How does a binder cover a greasy patch while also satisfying the charges around it? The site on this target, a DUF5606 domain-containing protein from Bacteroidales, poses that problem: its strands present leucine, phenylalanine, valine and methionine, while neighboring helices carry acidic and basic side chains.

The target sequence is: MFERILTISGKPGLYRLLSQGRNMFIVEAVDATKKRMPVYNSDKVVMLDDIAIYTDTEEIPLREVFAKIQEKEGGVLPFDMKAATPEELVEYFESVMPDYDRERVYLTHIKKIYAWYNILVENGVVDFTQEEVAEEAAE

The starting binder is a nanobody: QVQLVESGGGLVQPGRSLRLSCAASGYISRLGLVAWYRQAPGKQRELVASILGDGTTYYADSVKGRFTISRDNGKNTVYLQMNSLKPEDTAVYYCNVNLNSYWGQGTQVTVSS

Structure prediction before any mutation:
Amino acid sequence: MFERILTISGKPGLYRLLSQGRNMFIVEAVDATKKRMPVYNSDKVVMLDDIAIYTDTEEIPLREVFAKIQEKEGGVLPFDMKAATPEELVEYFESVMPDYDRERVYLTHIKKIYAWYNILVENGVVDFTQEEVAEEAAE
Amino acid sequence: QVQLVESGGGLVQPGRSLRLSCAASGYISRLGLVAWYRQAPGKQRELVASILGDGTTYYADSVKGRFTISRDNGKNTVYLQMNSLKPEDTAVYYCNVNLNSYWGQGTQVTVSS
């Protein structure tokens, strides 16, 4: 489920990759509307499972960052991002990722991680543990 | 960040087979969506086949029954088995991972007697 989640440049929110049609792919909005639309090769797409967060020593997959938040909170984040100060937002991220690379990971990235996490959890995408799959059909 | 290398192209006679490979390197430890495209001279690049992380496949009508896409997640490699090749299959073949906007050099497939 998480391996199918993507963002599209110029479009708000998150999308789930569903299927392929003629010269395009079909995605579904990760929200209450579940609106379906085409995505073409010319669209600028980023799969969330391709994102990594810099630390002092290595890169940590975004999926693992989400797993850490979920382990701590068991649900959505315990704060209102609109009411929290920049310092409070950074302090929380430090509690989850104490060795994150402060020179390459900015507050704008942190806010996006929080927003994405809440969207996913609110919509039932919670399989943040990487799947150890058998070789059957590239599963 | 991610490097894609296409290989396995060549010159073959009609009715023969080729197997294309797409190897990914870099940070990505697991291939998500992989798609094969082809572009003949003077034509637009077209989607030929794709495979999702869960193994779901798609084929263009022109290649159904002749081409098979498969993946080896342990090696970050995707294959395109091309059987019963026709002159119309002549093109440069490209792979693309996760709808990335970057393209490799491709691999030339020429089907001619």

Numbering runs sequentially along each chain. Every structure and effect on binding here is a computed guess, presumably reasonable but never measured. Substitutions are always in the binder, and each design modifies the best so far, called the incumbent.

Binder G32, in CDR1, has no steady contact with the target. Does G to L at position 32 make a better binder?

Prediction: Yes, and this design becomes the incumbent. L32 rests against target E3 and R4, and the pose shifts, bringing binder S29 into a hydrogen bond with target D49 and binder R30 against target E3. Leucine probably supplies packing surface that glycine lacks.

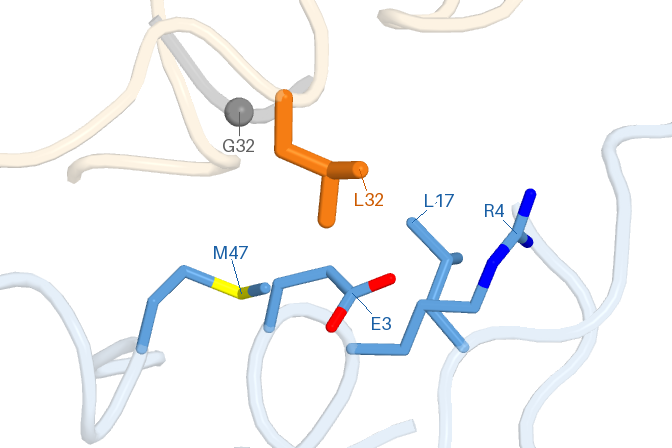
G to L at position 32 near target E3 and R4, with the old residue gray, the new one orange and target residues blue. Each close-up shows one of several predicted models, with close polar atoms joined by dashes; some don't hold up in repeat predictions, and the text doesn't count them.

In CDR3, N98 touches target M47 and hydrogen-bonds to target D50. Can you tell whether binding gets worse or better with N to W at position 98?

Prediction: Far worse, most likely. The binder can no longer be placed reliably, perhaps because tryptophan is too bulky for this space.

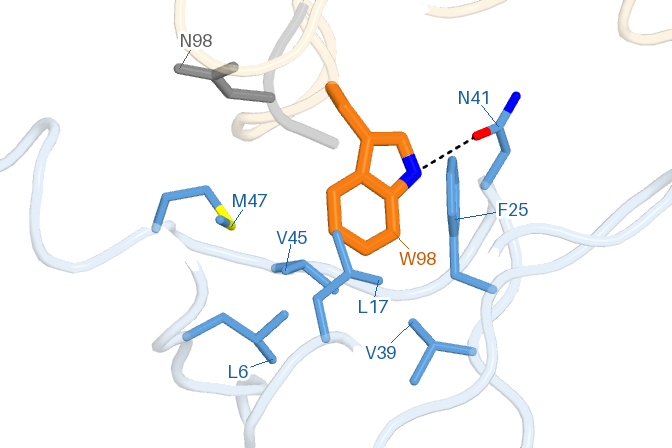
N to W at position 98, with target F25, V45 and M47.

In CDR2, Y58 lies against target Q20 and G21. Is binding worse or better with Y to N at position 58?

Prediction: Neither; it is about unchanged, and the incumbent stays. N58 still touches target Q20, while contacts elsewhere are both gained and lost. The ring appears dispensable here.

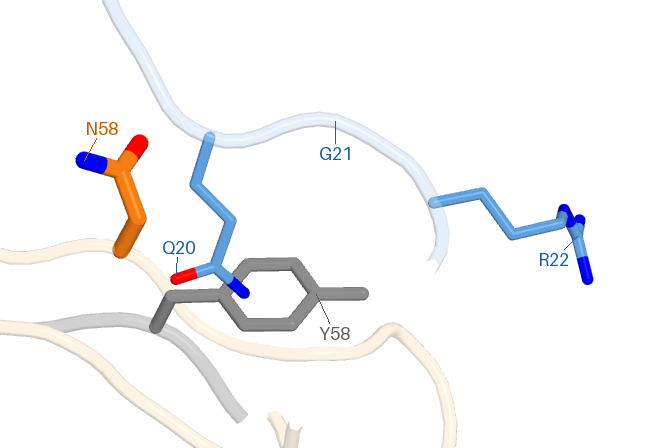
Y to N at position 58, with target Q20 and G21.

Binder S50 hydrogen-bonds to target Q20, and binder L99 sits against target F25 and V45. Does a design with S to A at position 50 and L to P at position 99 beat the incumbent?

Prediction: No, it is a far poorer binder, with no dependable placement. Alanine lacks the hydroxyl, while proline shrinks the hydrophobic side chain and constrains the backbone. Either could be responsible.

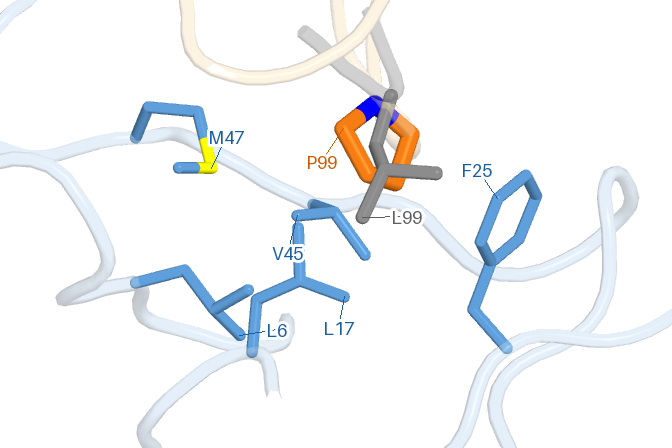
L to P at position 99, laid onto the earlier design's pose near target F25 and V45.

Binder S29 hydrogen-bonds to the side chain and backbone of target D49, and binder N98 meets target M47 and D50. Do S to Y at position 29 and N to I at position 98 improve the binder?

Prediction: No, they make it much worse, and its position becomes uncertain. Both replace compact polar groups with bulkier ones, which may fit badly beside these aspartates.

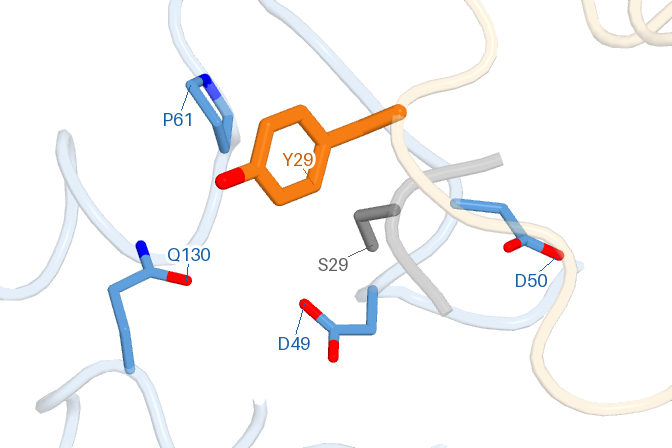
S to Y at position 29, with target D49 and D50.

Binder S29 bonds to target D49, L32 meets target E3 and R4, and L52 grazes target R4 and L17. Can you tell how binding changes with S to K at position 29, L to Q at position 32 and L to Q at position 52?

Prediction: It most likely worsens. K29 forms a salt bridge with target E131, Q32 touches target E3, and Q52 hydrogen-bonds to target R4. These polar partnerships compete with water and may not repay the loss of the leucines and the serine's bonds.

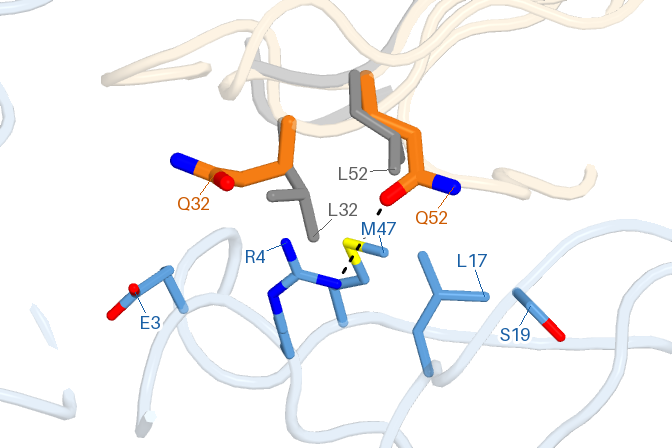
L to Q at positions 32 and 52, with target E3, R4 and L17.

Binder R30 touches target E3 but lies near the like charge of target R63; binder N100 has no steady partner. Is binding worse or better with R to S at position 30 and N to Q at position 100?

Prediction: Far worse, with no trustworthy arrangement of the complex. The arginine may contribute more than its repulsion costs, though the two substitutions cannot be separated.

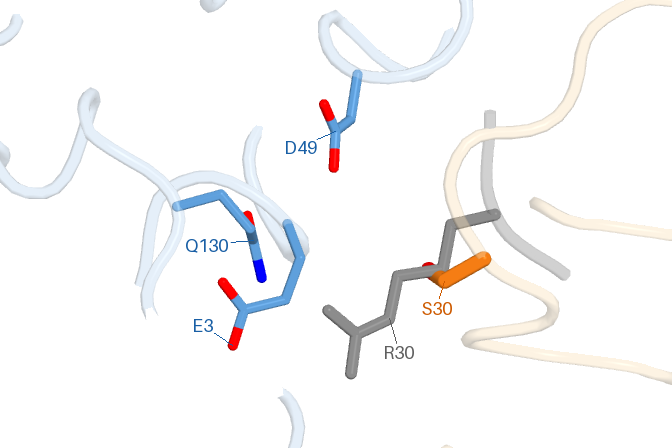
R to S at position 30, with target E3 and D49.

Binder L32 leans on target E3 and R4. Is the version with L to D at position 32 better than the incumbent?

Prediction: No, it is far poorer and has no convincing orientation on the target. Aspartate gives up nonpolar surface and probably suffers repulsion from target E3 and D49.

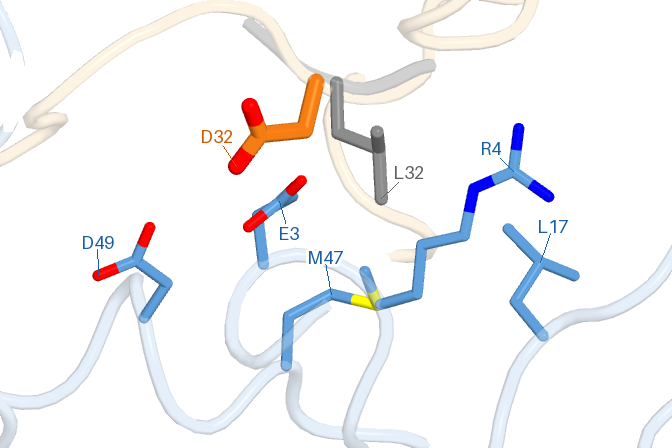
L to D at position 32, with target E3, R4 and D49.

Binder L33 covers target L17 and F25, while binder N98 contacts target M47 and D50. Do L to D at position 33 and N to V at position 98 make a better binder?

Prediction: No, a much worse one, whose binding mode is unresolved. Burying a charge on the hydrophobic patch is a plausible cause, although the branched valine may also fit poorly.

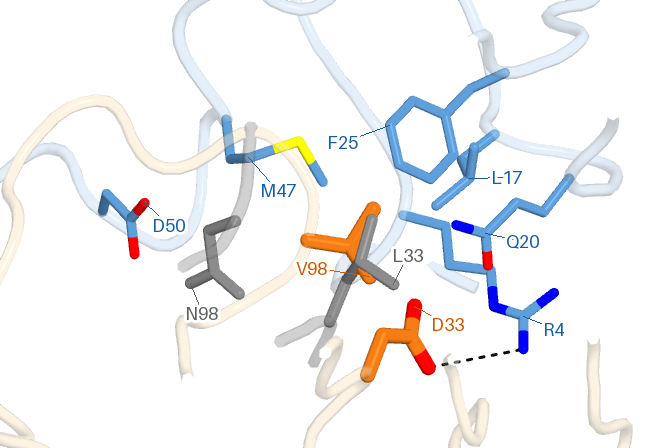
L to D at position 33 and N to V at position 98, with target L17, F25, M47 and D50.

Binder S50 bonds to target Q20, D54 forms a salt bridge with target R4, and S101 skims target K44 and V45. Can you tell whether binding gets worse or better with S to R at position 50, D to N at position 54 and S to G at position 101?

Prediction: Far worse, most likely, and no reliable complex emerges. Crowding by arginine, the lost charge pair and a floppier CDR3 are all possible causes.

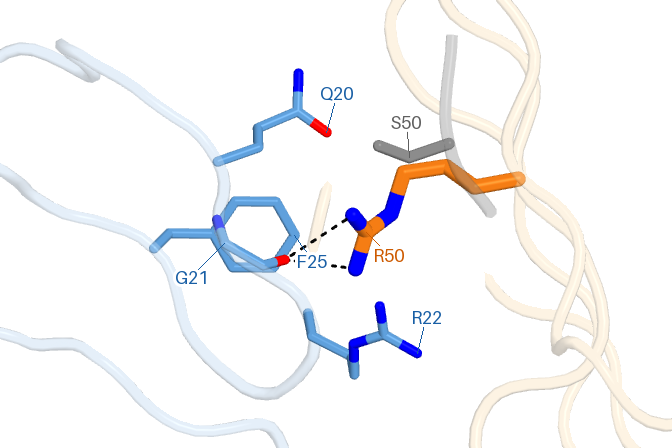
S to R at position 50, with target Q20 and F25.

Binder L52 only brushes target R4 and L17, and binder Y58 rests on target Q20 and G21. Is binding worse or better with L to F at position 52 and Y to F at position 58?

Prediction: Far better, and both substitutions enter the incumbent. F52 spreads across target R4, L17, L18, S19 and F25, while F58 meets target S19 and Q20. The pose shifts, bringing binder L47 against target Q20 and M24 and costing binder S29 its bond to target D49. The broad ring at 52 probably fills underused space, but its effect is not isolated.

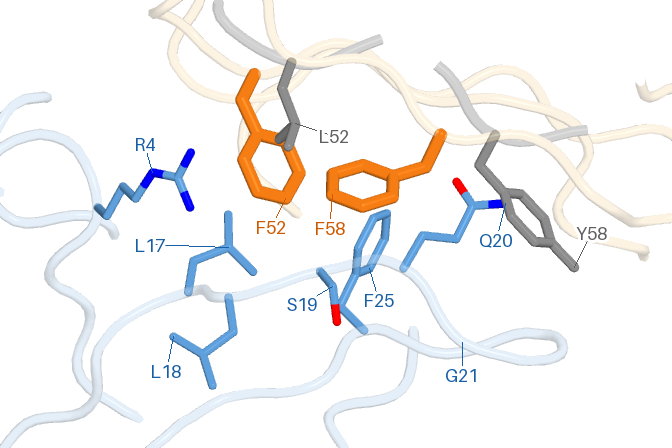
L to F at position 52 and Y to F at position 58, with target R4, L17, S19 and Q20.

Binder N98 still touches target M47 and bonds to target D50. Is the design with N to S at position 98 better than the incumbent?

Prediction: No, they are on par, so asparagine stays. S98 makes only glancing contacts, while hydrogen bonds appear from binder T56 to target R4 and from binder N96 to target N41. The bond to target D50 thus seems replaceable, suggesting that tryptophan's problem is bulk.

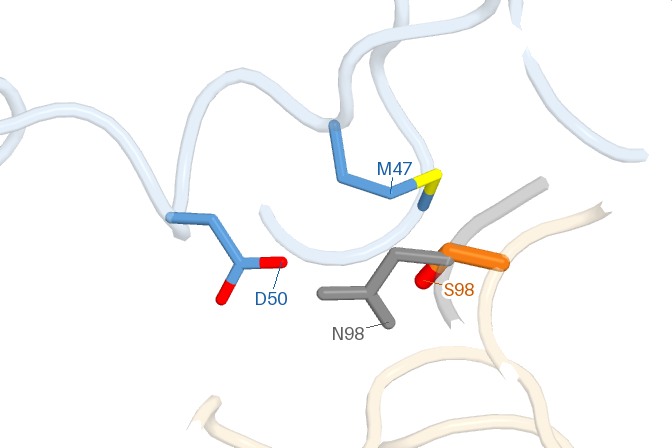
N to S at position 98, with target M47 and D50.

Binder L33 covers target L17 and F25, Y59 hardly reaches target Q20, and N100 lacks a steady contact. Do L to I at position 33, Y to A at position 59 and N to R at position 100 improve the binder?

Prediction: Yes, and all three carry forward. I33 adds target M47 to its contacts, A59 remains peripheral, and R100 forms a salt bridge with target D50. Fuller packing and charge pairing may both help.

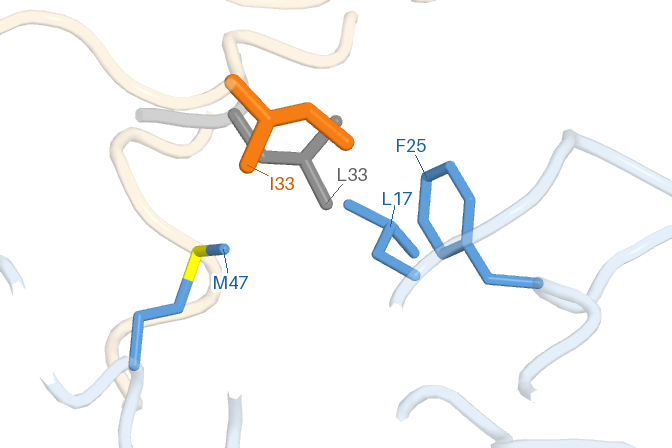
L to I at position 33, with target L17, F25 and M47.

Binder F52 lies across target R4, L17, L18 and S19, and binder D54 pairs with target R4. Can you tell how binding changes with F to Y at position 52 and D to S at position 54?

Prediction: It most likely gets far worse, leaving the binder's placement in doubt. Tyrosine may bury an unpaired hydroxyl, and serine cannot form the salt bridge; either could explain the result.

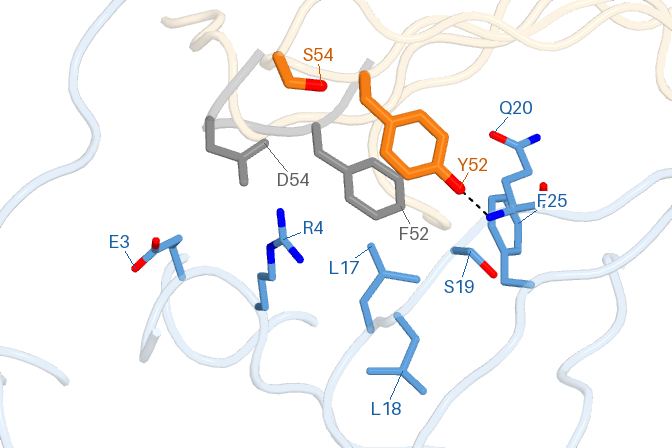
F to Y at position 52 and D to S at position 54, with target R4, L17, L18 and S19.

Binder L32 now contacts target E3, M47, D49 and D50, and binder I33 covers target L17, F25 and M47. Is binding worse or better with L to H at position 32 and I to L at position 33?

Prediction: Worse. H32 gains a hydrogen bond to target D49 but loses target D50, and L33 loses target M47. The new bond apparently fails to offset the reduced packing.

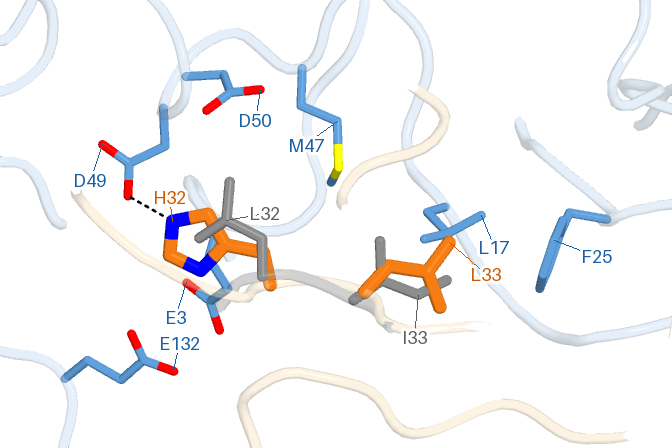
L to H at position 32 and I to L at position 33, with target M47, D49 and D50.

The best design overall carries L32, I33, F52, F58, A59 and R100. It is predicted to bind far better than the starting nanobody, with a confidently modelled interface.

Its sequence is: QVQLVESGGGLVQPGRSLRLSCAASGYISRLLIVAWYRQAPGKQRELVASIFGDGTTFAADSVKGRFTISRDNGKNTVYLQMNSLKPEDTAVYYCNVNLRSYWGQGTQVTVSS

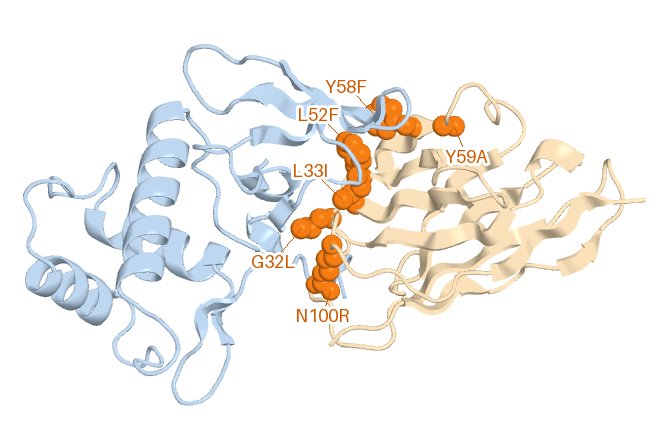
The final complex, with the target pale blue, the binder pale orange and the side chains that differ from the start as orange spheres.

For this target, the predictions favor a hydrophobic core of binder L32, I33, L47, F52 and L99, which together cover target L17, F25, V45 and M47. Around it they favor complementary charges: binder R30, D54 and R100 pair with target E3, R4 and D50, respectively. Small polar side chains suit binder positions 50 and 98, beside target Q20 and D50, while position 58 appears tolerant.

The clearest things to avoid in the binder are aspartate at 32 and tryptophan at 98. Designs with several substitutions also caution, less conclusively, against charge at 33, polar groups at 52, proline at 99, and giving up R30, S50 or D54.